Client: How can a nanobody grip a surface that mixes aromatic rings and greasy helix side chains with histidines and charged groups? My target is a CHC2-type zinc finger domain-containing protein from Gammaproteobacteria.

Target: MSERIPQDFIDDLIERADIGEVIGRRVEIKKAGKEFKACCPFHNEKTPSFTVSPEKGFYHCFGCGAHGTALGFLMDYERLTFVEAIEEVAKMLGVKYLREKKI

Starting nanobody: QVQLQESGGGLVQAGGSLRLSCAASGSLGDTLLTGWYRQAPGKQRELLASIFSDGGIYYADSVKDRFTISRDNAKNTVYLQINSLKPEDTAVYYCNSIQLTSRGLAEDYWGQGTQVTVSS

In silico complex, binder last:
């Protein structure tokens, strides 16, 4: 079975998603200039090396090298499938997509 | 898919410098950033520096006063200048390209690595 989410919906979702909101709902992040910092949720550390950039739409840990987008974070941290991560971000944005209307 | 080729490693005396190159070829895709890592025997791979497609630069605290990352977009090449080298900098140095997929995910591509050996 093909899980075909329209590409233009994916593109719109990525552009509108706020990675700071996505990660901030799950990890205690603190503002540091234009970015947010935290201790990394993917490895043990005492000094914050986990950086979230809303401008770049990207997170990056200097301690362990973990990185990704908002969707990647949801898949890795909450162990969601791609479709579940899309649905979670869509829910946060208050939007629907074409797959939902076929049901 | 992107192919990465590191070069510029070698044997150098303590206090010396090298310039490492990471040449990208093939399908370049939608590159988010290029990073330099190193891995010494028996140790975990360590992120040293990153350069984002928009020009943003990130350094690990351990190297920020000795290492400089730069990019030549015309050559699709990212450089790591490594100065004031010490024996503890001995490692295989890898470049990594992180590309945005059409699904909005980050995908990693790695070079084969270039050996840097610093003699006392």
């Amino acid at each position: 079975m093909s899980e075909r989410i329209p590409q233009d919906f994916i593109d719109d979702l990525i552009e509108r998603a706020d990675i700071g909101e996505v990660i901030g709902r799950r990890v205690e992040i603190k503002k540091a200039g234009k970015e947010f910092k935290a201790c990394c949720p993917f490895h043990n550390e005492k000094t914050p090396s986990f950086t979230v950039s809303p401008e770049k739409g990207f997170y990056h840990c200097f301690g362990c090298g973990a990185h990704g987008t908002a969707l990647g974070f949801l898949m890795d941290y909450e162990r969601l499938t791609f479709v579940e991560a899309i649905e979670e971000v869509a829910k946060m944005l208050g939007v629907k997509y074409l797959r939902e209307k076929k049901i | 898919q992107v192919q990465l080729q590191e070069s510029g490693g070698g044997l150098v005396q303590a206090g010396g410098s090298l310039r490492l190159s990471c040449a990208a070829s093939g399908s370049l895709g939608d590159t988010l950033l290029t990073g330099w890592y190193r891995q010494a025997p028996g140790k975990q791979r360590e992120l040293l520096a990153s350069i984002f497609s928009d020009g943003g630069i990130y350094y690990a605290d351990s190297v920020k006063d000795r290492f400089t990352i730069s990019r030549d977009n015309a050559k699709n090449t990212v450089y790591l200048q490594i100065n004031s080298l010490k024996p503890e900098d001995t490692a295989v140095y890898y470049c990594n390209s992180i590309q945005l997929t059409s699904r909005g995910l980050a995908e990693d591509y790695w070079g084969q690595g270039t050996q840097v050996t610093v003699s006392s």

Consultant: It has to cover nonpolar surface without stranding polar groups. All structures and binding effects here come from computation rather than measurement. Numbering is sequential along each chain, not by antibody convention. Each design makes swaps in the best nanobody so far and is compared with it.

Client: How would you categorise F52Q with A106N?

Consultant: Affinity-reducing, by prediction. In CDR2, Phe52 lies against target Lys56 and Phe58, whereas glutamine only grazes target Glu35. Position 106 in CDR3 makes marginal contact either way, so losing the ring is the likelier cause. The starting design stays.

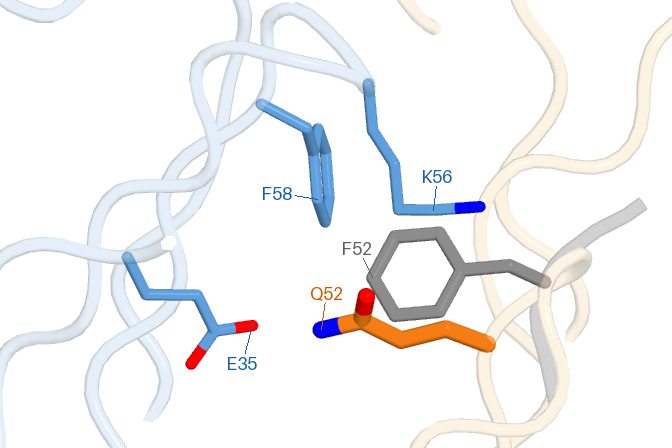
F52Q near target Glu35, Lys56 and Phe58, with the old side chain gray, the new orange and target residues blue. Only one of the repeated predictions is pictured each time, with dashes for its possible hydrogen bonds; a bond that most other predictions lack is treated as absent in the text.

Client: Should I worry about G104A with D108R?

Consultant: Yes, predicted binding is far worse. Ala104 keeps the backbone hydrogen bond to target Thr69 and adds contact with target Ile14. Arg108 trades aspartate's hydrogen bond to target His67 for one to the target's Gly65 backbone. Contacts alone don't explain the drop; CDR3 may need glycine's flexibility.

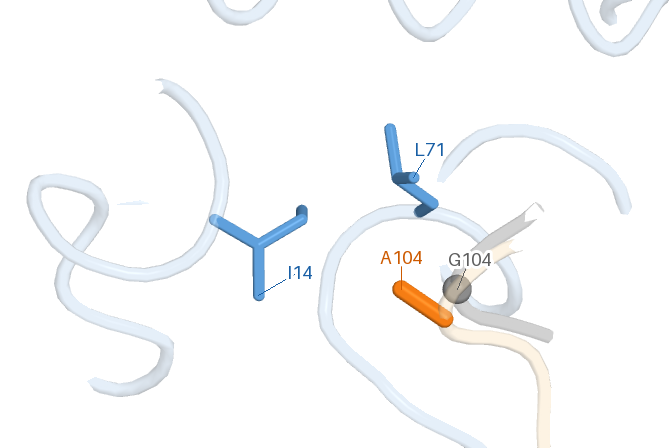
G104A near target Ile14 and Leu71.

Client: Does Y59V with R103M leave binding unchanged?

Consultant: Yes, essentially, in the model, so neither is kept. Binder position 59 hardly reaches the target. Methionine rests on target Phe82 as arginine does, suggesting that this contact needs no charge.

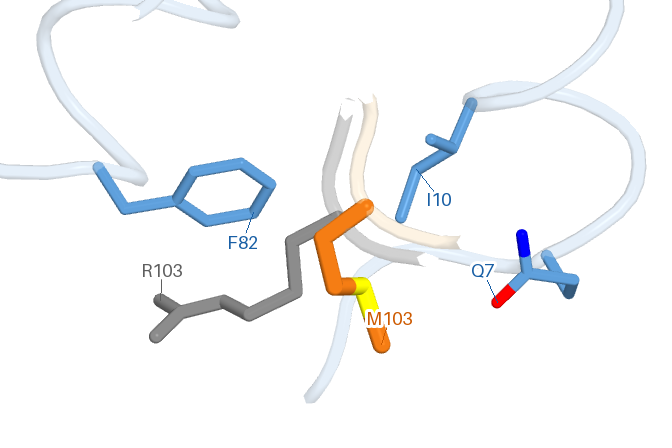
R103M near target Gln7, Ile10 and Phe82.

Client: Is L33M with S102R worth synthesizing for tighter binding?

Consultant: Likely yes: predicted binding improves, and both carry forward. In CDR1, leucine's contact with target Phe58 gives way to methionine's with target His60, perhaps through longer reach. Arg102 retains the backbone hydrogen bond to target Gln7. Binder Asp54 also meets target Lys56, though it nears the like-charged target Glu55. Neither swap can take sole credit.

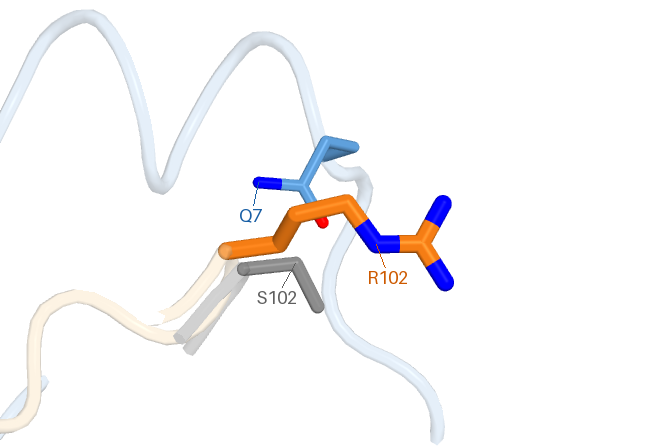
S102R near target Gln7.

Client: Is Y58H with D108R an upgrade or a downgrade?

Consultant: Neither; it is a predicted sideways move and isn't kept. Binder His58 meets target Phe62 as tyrosine does. Arg108 again bonds to the target's Gly65 backbone while leaning on its His67. Tolerance here points toward G104A in the earlier large loss.

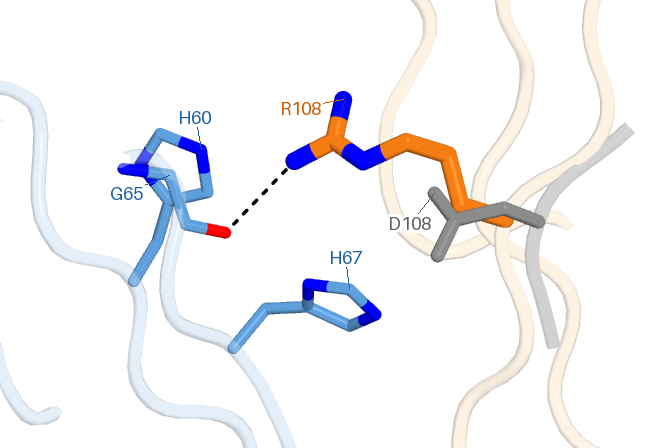
D108R near target His60, Gly65 and His67.

Client: What affinity change is expected for L32Y with S50A?

Consultant: A predicted decrease. Tyr32 keeps leucine's contact with target Phe58 and adds target Thr69, while Ala50 loses serine's faint touch on target Phe62. A poorly accommodated tyrosine hydroxyl is possible, but the contacts don't settle it.

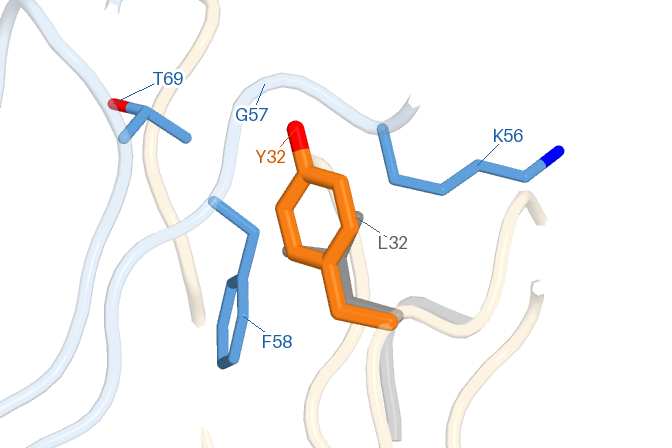
L32Y near target Lys56, Phe58 and Thr69.

Client: Which category fits G56D with Y58H?

Consultant: Affinity-enhancing, as modelled, and both join the best design so far. Where glycine has no lasting contact, binder Asp56 forms a salt bridge with target Lys56, despite the nearby negative charge of target Glu35. Binder His58 maintains the contact with target Phe62. The charge pair plausibly helps, though it isn't tested alone.

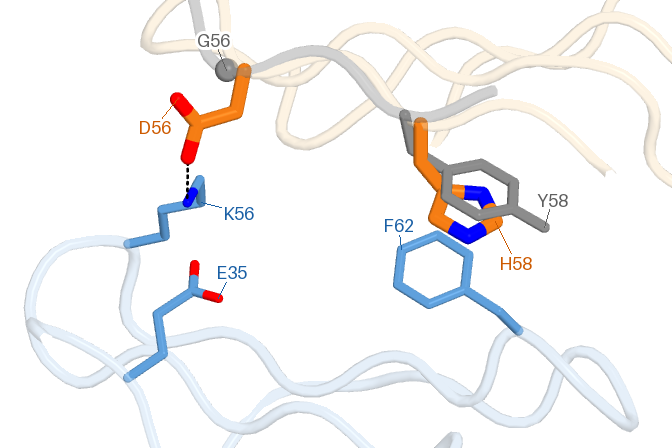
G56D and Y58H near target Glu35, Lys56 and Phe62.

Client: Is M33L with D108G any cause for concern?

Consultant: Yes, binding is predicted to worsen. Leu33 touches target Phe58 and His60, but Gly108 has no side chain to hydrogen-bond with target His67. Binder Asp54 also slips off target Lys56. Either swap could contribute.

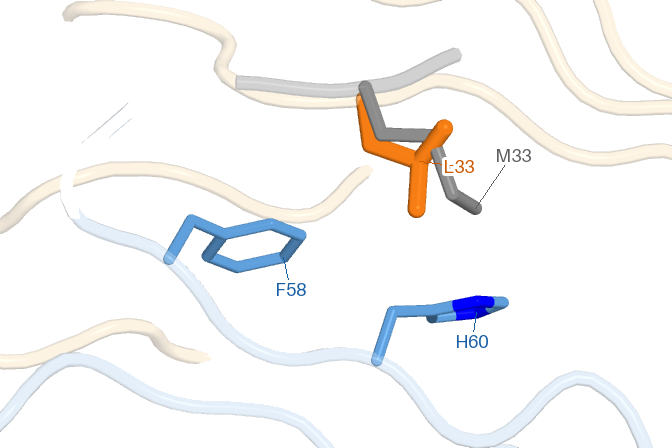
M33L near target Phe58 and His60.

Client: Does binding stay the same with L32V and R102T?

Consultant: Yes, about the same by prediction, so neither is adopted. The smaller Val32 still reaches target Phe58. Thr102 loses arginine's side-chain contact with target Gln7 but keeps the backbone hydrogen bond, which many residues can supply.

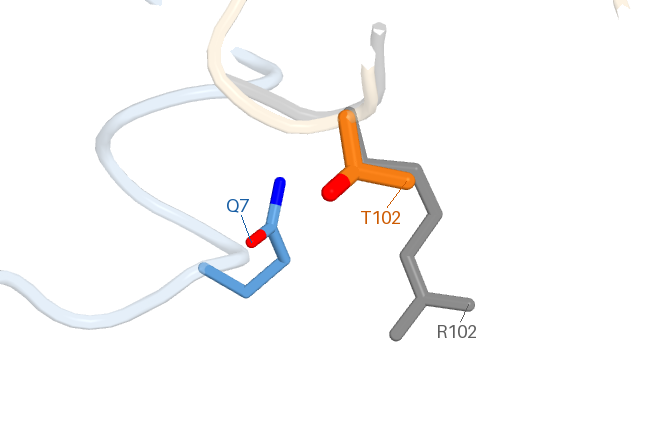
R102T near target Gln7.

Client: Would L32F with F52Y be worth making?

Consultant: Likely yes: computed binding improves, and both are kept. Phe32 sets an aromatic ring against target Phe58. Tyr52 stays on target Lys56 and exchanges contacts with target Phe58 and Phe62 for a hydrogen bond to target His60, which phenylalanine's side chain cannot make.

The framework engages too: binder Tyr37 and Gln44 meet target Gly65 and Cys64 respectively, and binder Arg45 bonds backbone to backbone with that glycine. Binder His58 eases off target Phe62. The gain belongs to the pair.

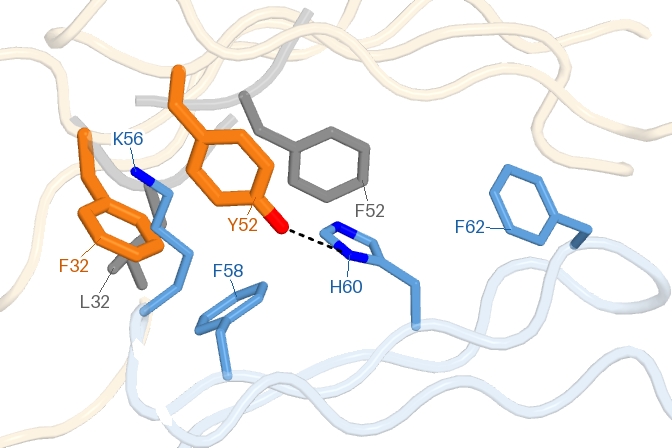
F52Y and L32F near target Lys56, Phe58, His60 and Phe62.

Client: R102L with D108L: upgrade or downgrade?

Consultant: A large predicted downgrade. The old residues hydrogen-bond to target Gln7 and His67, but this design cannot be placed reliably, so its contacts are unknown. Leucine's inability to replace aspartate's polar bond is one possible cause.

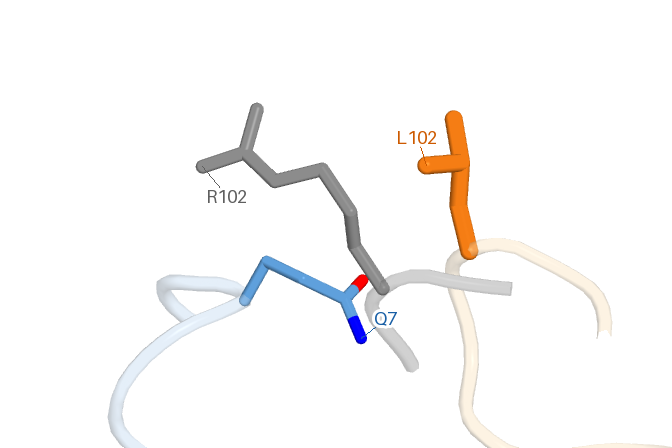
R102L with target Gln7.

Client: What change should I expect from H58N with R102L?

Consultant: None to speak of in predicted affinity, so neither is kept. Binder position 58 remains peripheral, and Leu102 preserves the backbone bond to target Gln7. That makes D108L the stronger suspect in the previous design.

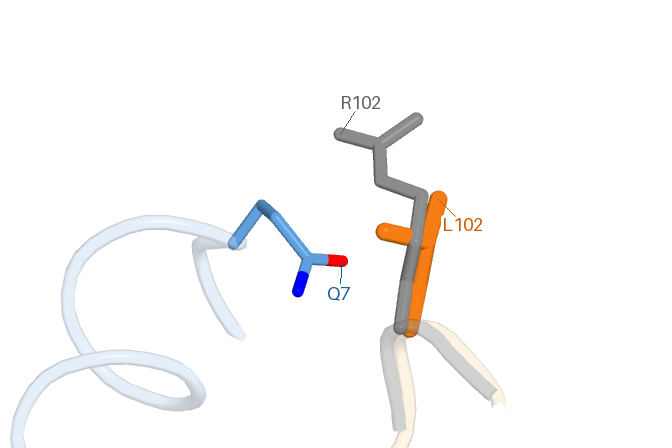
R102L near target Gln7.

Client: How would you classify F32L with M33L?

Consultant: Affinity-reducing, in the model. Both leucines settle on target Phe58, giving up methionine's contact with target His60. The framework's hold on target Cys64 and Gly65 also goes, suggesting that CDR1 influences how the whole nanobody sits.

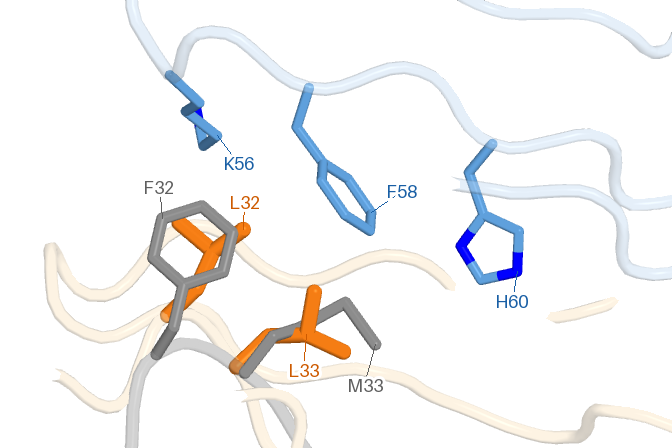
F32L and M33L near target Lys56, Phe58 and His60.

Client: Should G104P with L105I worry me?

Consultant: Yes, binding is predicted to fall sharply, with no trustworthy bound arrangement. Binder Gly104 normally bonds through its backbone to target Thr69, while Leu105 nestles against target Leu71 and Met75. Proline restricts the backbone and lacks an amide hydrogen, and isoleucine branches closer to the backbone. Either could spoil that fit.

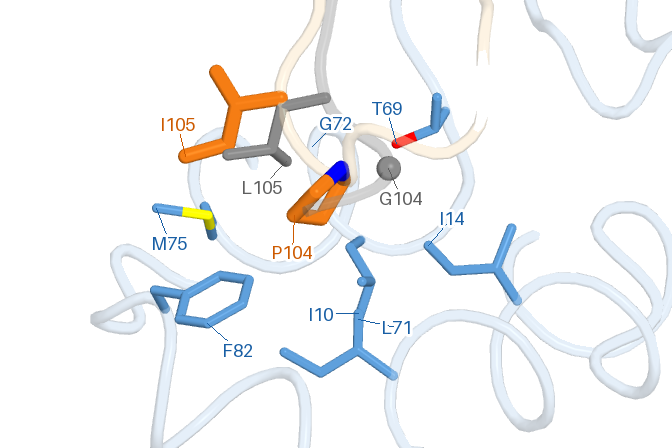
G104P and L105I with target Thr69, Leu71, Met75 and Phe82.

Client: Does D56N with A106L leave binding unchanged?

Consultant: No, predicted binding goes far down. Neutral Asn56 loses the salt bridge to target Lys56. The bulkier Leu106 lies against target His67, Gly68 and Thr69 instead of alanine's partner, target Phe58, and framework contacts are lost. Both charge and crowding may matter.

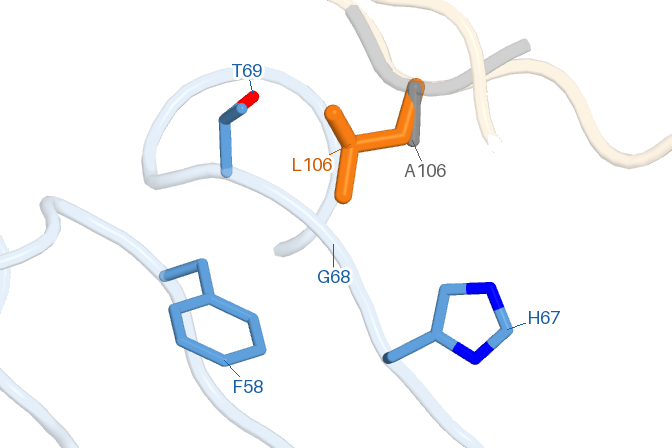
A106L near target Phe58, His67, Gly68 and Thr69.

Client: Is L100R with R103Y worth synthesizing?

Consultant: No, it is expected to bind worse. Arg100 only brushes target Ile14, replacing leucine's similarly faint contacts. Tyr103 keeps target Phe82 and adds target Ile10, but the framework leaves target Cys64 and Gly65. Extra local contact need not improve the whole interface.

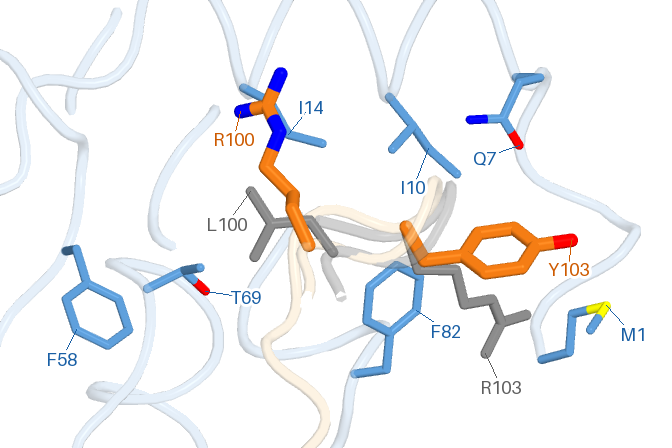
R103Y and L100R near target Ile10, Ile14, Phe58 and Phe82.

Client: Is F32L with M33R a step up or down?

Consultant: Neither, by prediction, and it isn't adopted. Leu32 keeps contact with target Phe58, while Arg33 only skims target Phe58 and His60. Alongside Leu32, then, arginine fares better than leucine at 33, for reasons the contacts don't reveal. Both designs lose the same framework contacts, so that loss alone cannot explain a decline.

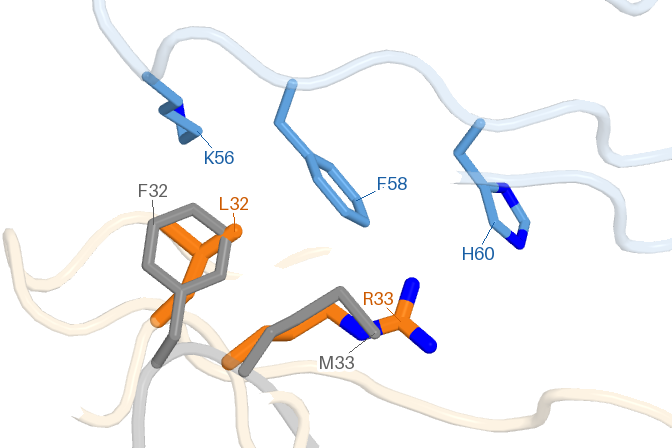
F32L and M33R near target Lys56, Phe58 and His60.

Client: What is the expected affinity change for Y52R with I98F?

Consultant: A large computed decrease. Arg52 gains a salt bridge to target Glu35 and contact with target Phe58, but abandons tyrosine's partners, target Lys56 and His60. Phe98 touches target Phe58 and His67 as isoleucine does, and framework contacts are lost. The missing hydrogen bond or the added bulk could be responsible.

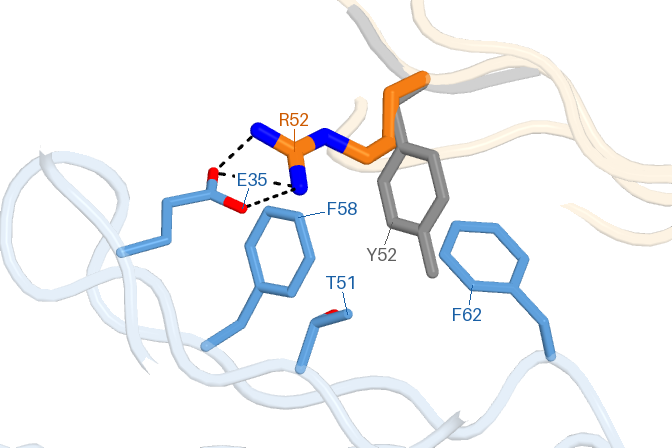
Y52R near target Glu35, Phe58 and Phe62, with the old binder laid onto the new pose.

Client: Which design is best overall?

Consultant: The one carrying L32F, L33M, F52Y, G56D, Y58H and S102R. It is predicted to bind far better than the start, with a confidently modelled interface.

Final nanobody: QVQLQESGGGLVQAGGSLRLSCAASGSLGDTFMTGWYRQAPGKQRELLASIYSDGDIHYADSVKDRFTISRDNAKNTVYLQINSLKPEDTAVYYCNSIQLTRRGLAEDYWGQGTQVTVSS

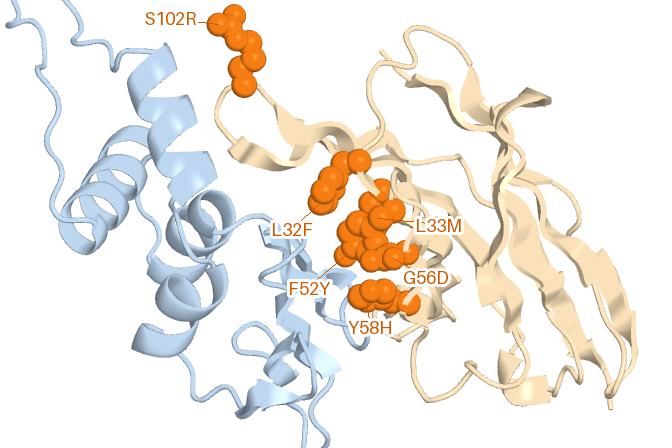
The final complex, with the target pale blue, the binder pale orange and side chains that differ from the start as orange spheres.

Client: So what does this target want from a binder?

Consultant: The predictions favor nonpolar cover for target Phe58, from binder Phe32, Ile98 and Ala106, with polar partners around it. Binder Asp54 and Asp56 pair with target Lys56, Tyr52 and Met33 engage target His60, and Asp108 hydrogen-bonds to target His67. Binder Gly104 and Leu105 fit CDR3 against target Thr69 and the neighboring helix, while the framework lines target Phe62 through Gly65.

Binder positions 58 and 102 look tolerant, and 103 accepts methionine. Since the swaps come in pairs, the cautions are inferences: the predictions favor keeping 104 and 106 small, 56 acidic and 52 aromatic, and avoiding extra bulk at 98 or a side chain at 108 that cannot hydrogen-bond.